# Reading a nanobody interface, one mutant at a time

The target is a bacterial DUF433 domain-containing protein.

Target sequence: MEDLLNRITLNPDICHGKPTIRNKRYTVDLILDLLTSGMTEQEILEDYPALEREDIFACLAYAARLTRTKTYIKTA

Starting nanobody, numbered sequentially along the chain: QVQLVESGGGLVQPGGSLRLSCAASGRDSGLDNFSVMAWFRQAPGQGLEAVATILDDQGSTWYADSVKGRFTISRDNSKNTLYLQMNSLRAEDTAVYYCAALRRSGGGRFYWGQGTLVTVSS

Predicted complex (target, then binder):
Amino acid sequence: MEDLLNRITLNPDICHGKPTIRNKRYTVDLILDLLTSGMTEQEILEDYPALEREDIFACLAYAARLTRTKTYIKTA
Amino acid sequence: QVQLVESGGGLVQPGGSLRLSCAASGRDSGLDNFSVMAWFRQAPGQGLEAVATILDDQGSTWYADSVKGRFTISRDNSKNTLYLQMNSLRAEDTAVYYCAALRRSGGGRFYWGQGTLVTVSS
């Protein structure tokens, strides 16, 4: 019984309080950058063996929710 | 600008099925321009819940535990459409369902549809 978003941590002592994965020094932003640059799930996990498959999807769920909340007020 | 439009929602009895569609349109809206596509839902009085996600690569998918085995996410690049096949529907699946997509090489911005209502009730 694991909530996916519990994988995303906000610890002021880690990465200057940026959103990270399970209190490791891997940020949500890192995962987004890898995916948007064209890396596959398999390639990411091979390059970052401390990450798990569910970590990638946790980052995506977190980022999507954050942008919906902050960017749905239209600024043009 | 990319526009996402959901359709296929409606009223269905428990145990029934629905297929949701999310059509992408606008400039550079081909699905190969998105590295991630996903379905979220929001039930009355609840927060937004991630339901299913599909990556562009080899079709890597993730499902929330509450829908695993009942829902299937898929995409058809030739039709510029993301799908959610929902089987064995339950009352707790009642929600507004939203399509979301992460643009490849576009600064990490998610695009969102306006939602389609699914009501599961006898």

Every structure and binding effect here is a computed prediction, not a measurement.

## Where CDR1 and CDR2 meet the target

The first mutant combines V36→I and S60→T. The nanobody's V36, in CDR1, rests against target L60, while S60, in CDR2, hydrogen-bonds to target E41. Predicted binding is greatly reduced, and no reliable complex emerges. Each edit adds just one carbon, so space may be tight at one or both sites.

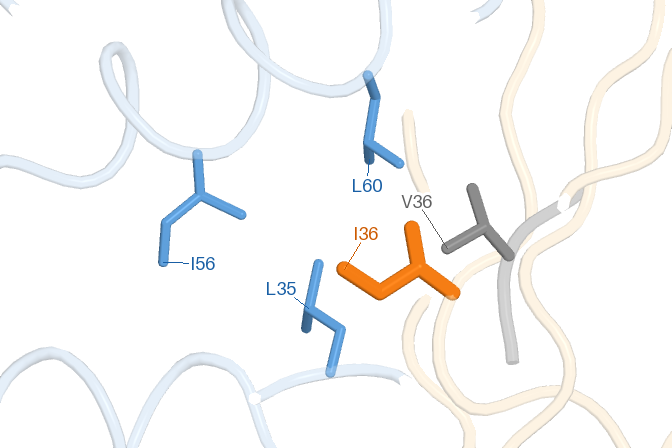
V36→I near target L35, I56 and L60, with the old side chain gray, the new one orange and target residues blue. Here and below, any dashes link polar atoms that lie close in one sampled model; the discussion ignores those that don't recur across predictions.

Next come D57→S and W62→Y in CDR2. D57 has no stable partner, and W62 lies against target L4 and F57. The modelled interface improves, making this the current lead. Y62 keeps both contacts, and framework W112 gains a hydrogen bond to the backbone of target A64. Either edit could be responsible.

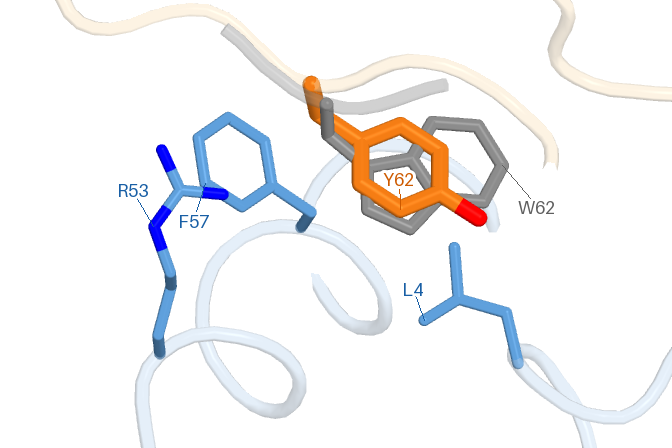
W62→Y beside target L4, R53 and F57.

M37→T changes a CDR1 residue with no lasting target contact, and R104→I changes a CDR3 residue that grazes target L35, T36 and G38. The pair is predicted to be very harmful, leaving no convincing bound arrangement. M37 may support the nanobody's fold, or a branched side chain may fit poorly at 104.

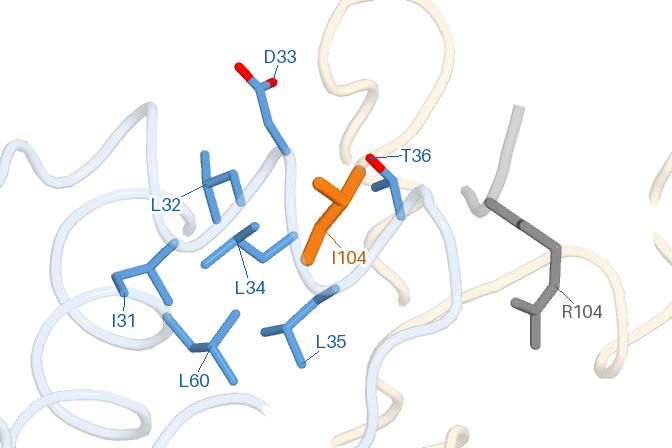
R104→I overlaid on the current lead's pose, near target L32, L35 and T36.

V36→Q and L55→Y replace the side chains touching target L60 and F57, respectively. This mutant is predicted to bind far worse and cannot be placed with confidence. Both replacements are larger and more polar, plausibly a poor match for a closely packed hydrophobic patch.

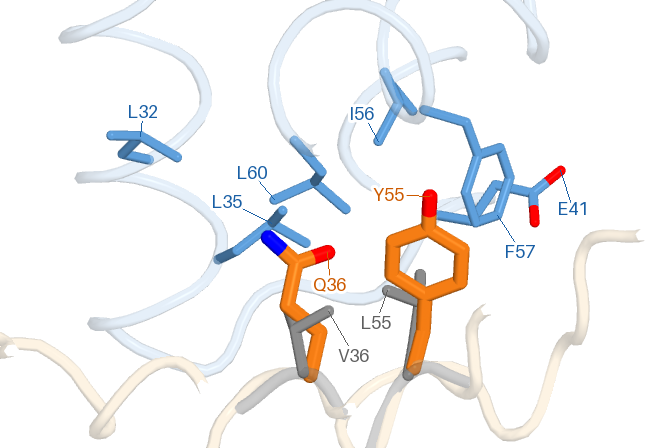
L55→Y and V36→Q overlaid on the current lead's pose, with target residues including F57 and L60.

## Around the target's F57 and L60

F110→L alters a CDR3 ring that spans target L60, A63, A64 and T67. On its own, the edit is expected to reduce affinity sharply, and the binding mode becomes uncertain. Leucine is still hydrophobic, which suggests that this stretch of helix also needs the breadth of a ring.

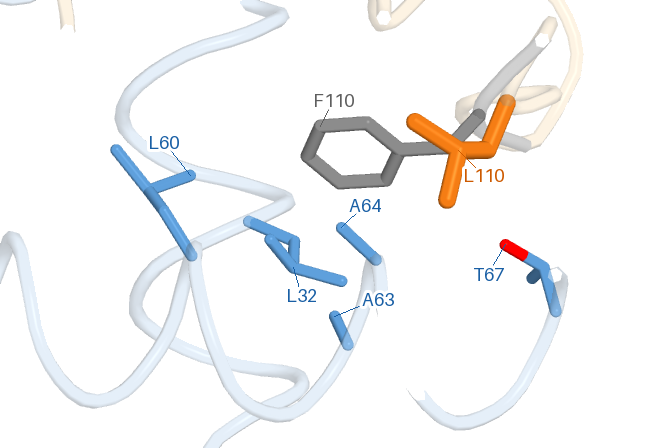
F110→L overlaid on the current lead's pose, among target L60, A63, A64 and T67.

V36→A shortens the side chain facing target L60, while Y62→W returns tryptophan to the site on target L4 and F57. Predicted binding improves, and the current lead now differs from the start by V36→A and D57→S. Both edited residues keep their partners, so the contacts do not explain the gain. Alanine may let the surfaces settle closer, though tryptophan could contribute too.

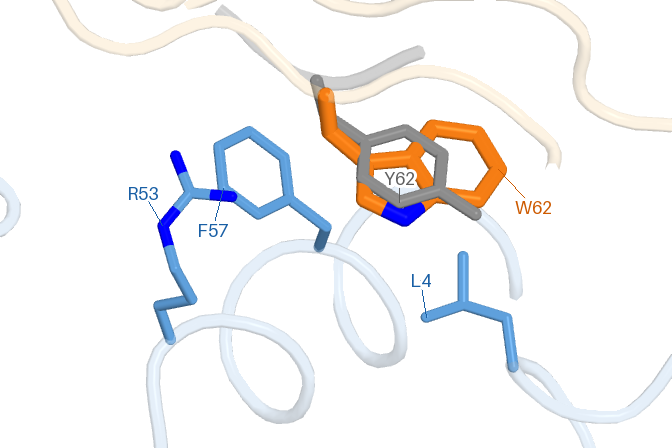
Y62→W against target L4, R53 and F57.

S60→T, at the hydrogen bond to target E41, is now paired with R104→L, at the light contact with target L35, T36 and G38. The modelled interface deteriorates severely, with no dependable placement. Both mutants containing S60→T fare badly, but so do both that replace R104, so the cause stays open.

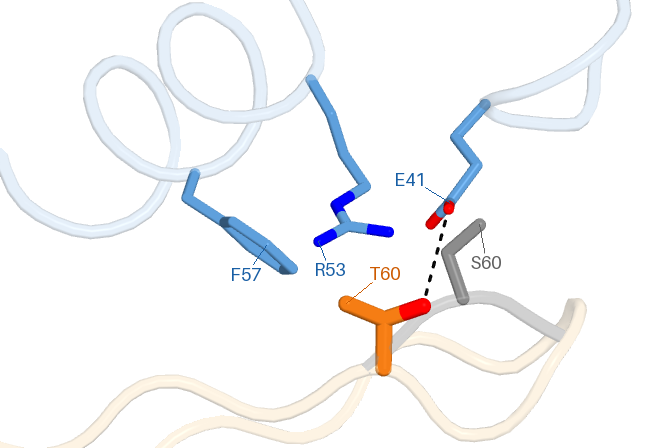
S60→T near target E41, R53 and F57.

R109→Y and F110→M change neighbors in CDR3. R109 only brushes target T67, whereas F110 covers target L60, A63 and A64. Predicted binding falls steeply. Y109 finds no steady partner, and M110 retains only target A64, consistent with a flexible chain covering the helix less well than a ring.

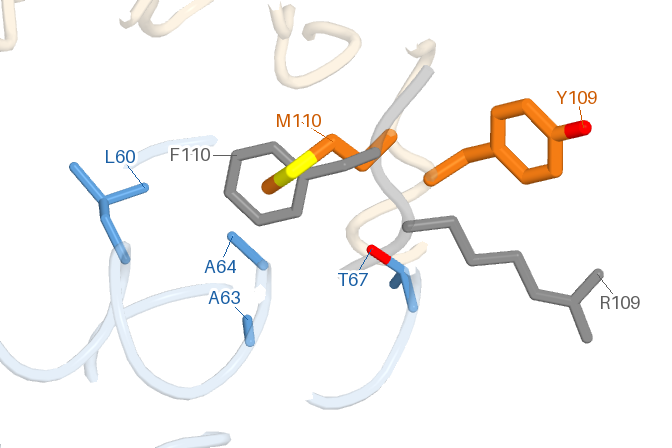
F110→M and R109→Y along target L60, A63, A64 and T67.

## CDR1 at the target's L35 and T36

S35→A removes a hydroxyl from a CDR1 serine that touches target L35 and hydrogen-bonds to its backbone. The edit is predicted to be helpful and joins the current lead. A35 nestles against target L35 and T36, the nanobody's R104 now bonds to that L35 backbone, and F110 reaches target T67 again. A small nonpolar group probably fits well here, with arginine making up for the lost bond.

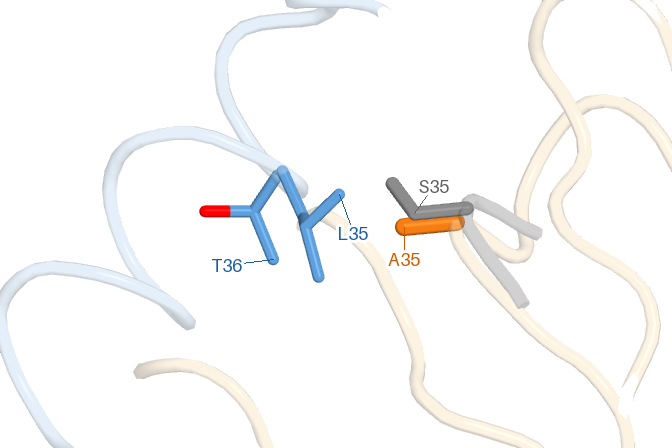
S35→A beside target L35 and T36.

A35→W puts the largest side chain at that same contact with target L35 and T36. The mutant is predicted to bind much worse. W35 keeps both partners and adds target G38, but the nanobody's L102 loses target T36 and R104 loses its hydrogen bond. The bulky ring appears to make its contacts at CDR3's expense.

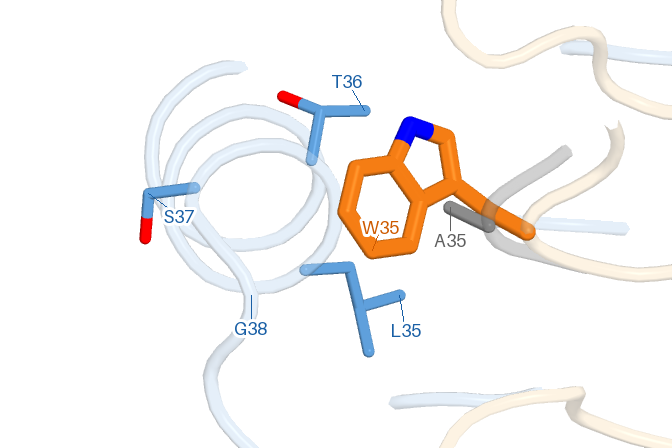
A35→W with target L35, T36, S37 and G38.

A35→N, also facing target L35 and T36, comes with W62→F, over target L4 and F57. Expected affinity drops substantially. F62 and N35 retain those partners, and N35 hydrogen-bonds to the backbone of target L35 while R104 lets go. As with serine, a polar residue at 35 may compete with the arginine, although the smaller ring at 62 could also matter.

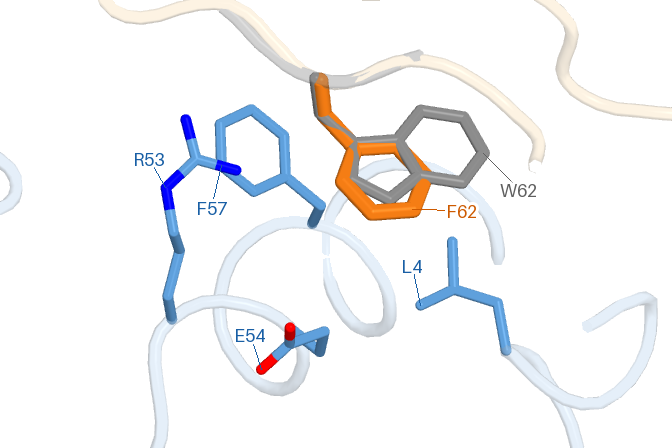
W62→F near target L4, R53, E54 and F57.

## The aromatic contacts of CDR2 and CDR3

S57→Y enlarges a residue with no regular target contact, and W62→G removes the side chain lying on target L4 and F57. The combination is predicted to be highly harmful and yields no credible complex. The likeliest reason is that glycine leaves the hydrophobic patch uncovered, but its effect is not isolated.

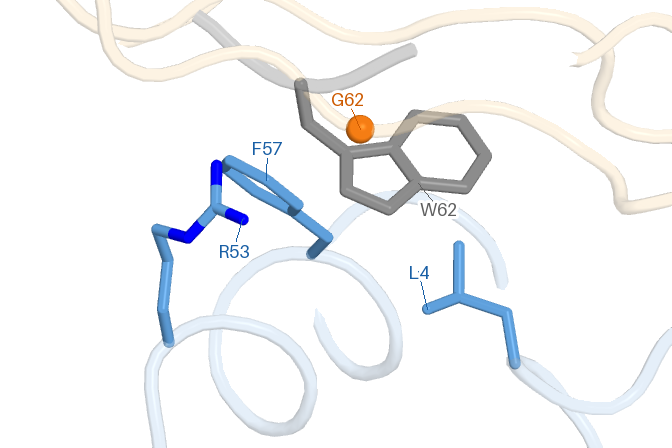
W62→G beside target L4, R53 and F57.

R103→N changes a residue that skims target T36, while F110→W enlarges the ring on target L60, A63, A64 and T67. Predicted binding is essentially unchanged, and the current lead stays. Both new residues keep the old contacts, suggesting that either aromatic ring can cover this helix.

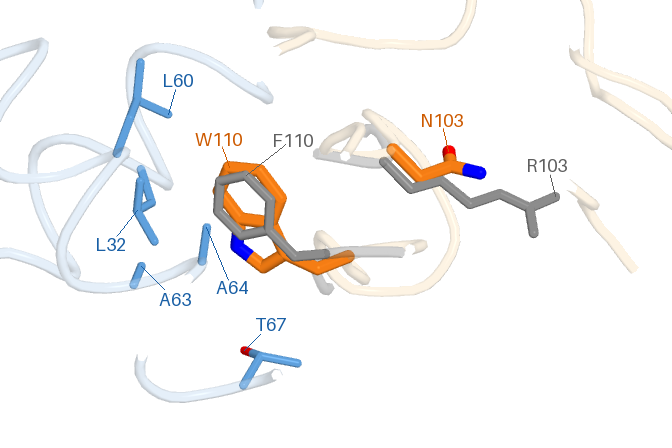
F110→W and R103→N, with target L60, A63, A64 and T67.

Q58→Y, at a position without a consistent partner, accompanies W62→M, at the contact with target L4 and F57. The modelled interface deteriorates. Y58 reaches target T40 and framework L48 meets target R68, while M62 lies on target R53, E54 and F57 but misses L4. The added contacts may not repay the loss of the ring.

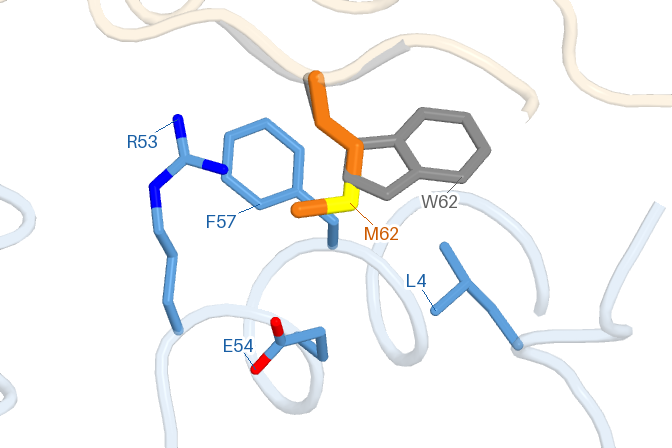
W62→M among target L4, R53, E54 and F57.

R103→M and F110→Q revisit the glancing contact with target T36 and the broad one with target L60, A63, A64 and T67. This mutant is predicted to bind worse. M103 remains peripheral. Q110 hydrogen-bonds to target T67 and the backbone of A63, but packs only against T67. Those bonds may partly offset the lost hydrophobic cover, since the setback is milder than with leucine or methionine at 110.

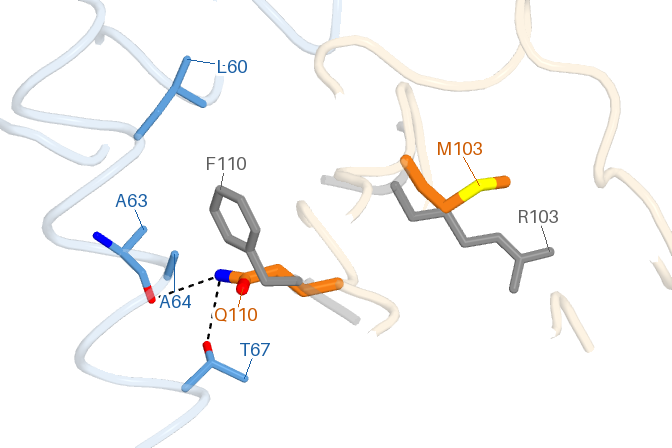
F110→Q and R103→M, with target L60, A63, A64 and T67.

## Small side chains in CDR1 and CDR2

T53→K replaces a compact CDR2 residue that sits against target F57. The edit is expected to reduce affinity greatly, and the nanobody has no well-defined position. A long, charged lysine is probably hard to accommodate against this nonpolar surface.

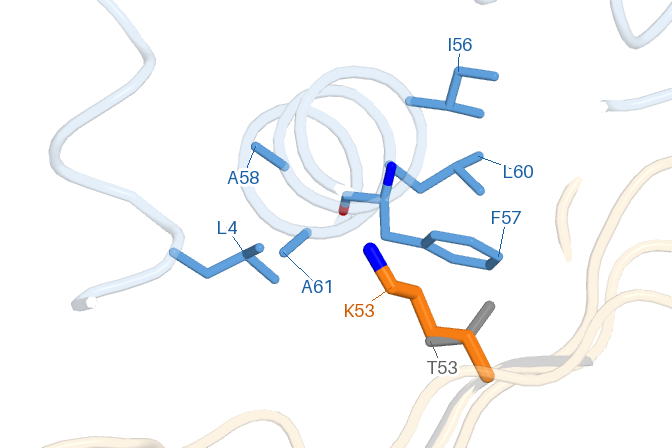
T53→K overlaid on the current lead's pose, near target L4, F57, L60 and A61.

A35→Y adds a ring at the contact with target L35 and T36, and S57→E adds charge at a position with no settled partner. Predicted binding is far weaker, with no trustworthy complex. Crowding at 35 would echo the tryptophan result, though the glutamate may contribute.

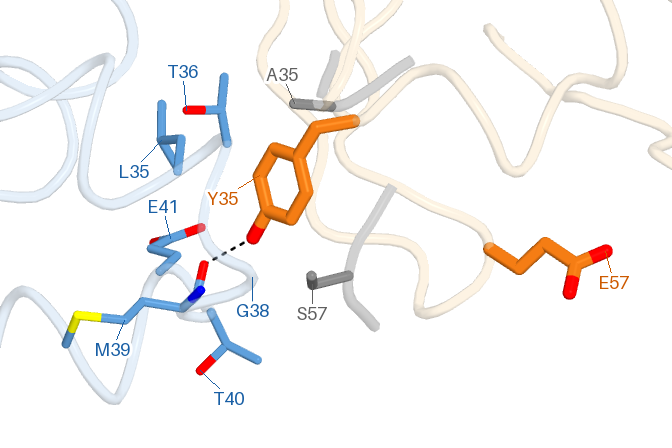
A35→Y and S57→E, with target residues including L35, T36, G38 and E41.

## What this target wants

The best design carries S35→A, V36→A and D57→S. It is predicted to bind far better than the start, and its interface is modelled with moderate confidence.

Its sequence: QVQLVESGGGLVQPGGSLRLSCAASGRDSGLDNFAAMAWFRQAPGQGLEAVATILDSQGSTWYADSVKGRFTISRDNSKNTLYLQMNSLRAEDTAVYYCAALRRSGGGRFYWGQGTLVTVSS

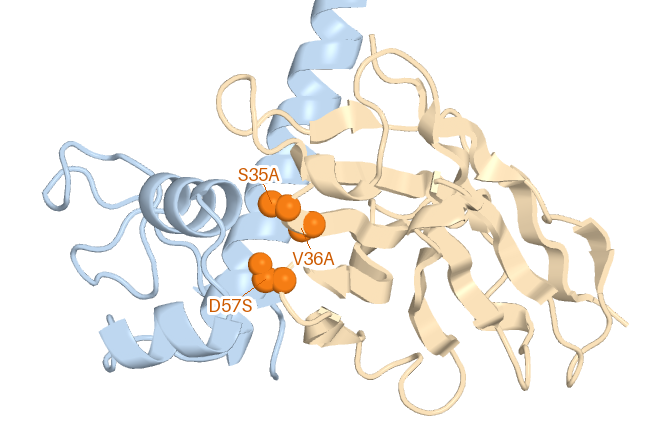
The final complex, with the target pale blue, the nanobody pale orange and side chains that differ from the start as orange spheres.

The predictions favor aromatic rings at two nanobody positions: tryptophan, or perhaps tyrosine, at 62 over target L4 and F57, and phenylalanine or tryptophan at 110 along the target helix from L60 to T67. T53 and L55 complete the packing around target F57. Framework F40, Y98 and W112, never varied here, together cover target A61, A64 and R68.

In CDR1, the predictions favor small side chains: alanine at 35 and, less certainly, at 36. The best design also keeps hydrogen bonds from S60 to target E41, from the T61 backbone to target R53, and from R104 to the backbone of target L35.

The clearest things to avoid are bulk at nanobody position 35, lysine at 53 and loss of the ring at 110. Paired edits also argue against enlarging 36 or giving up the ring at 62.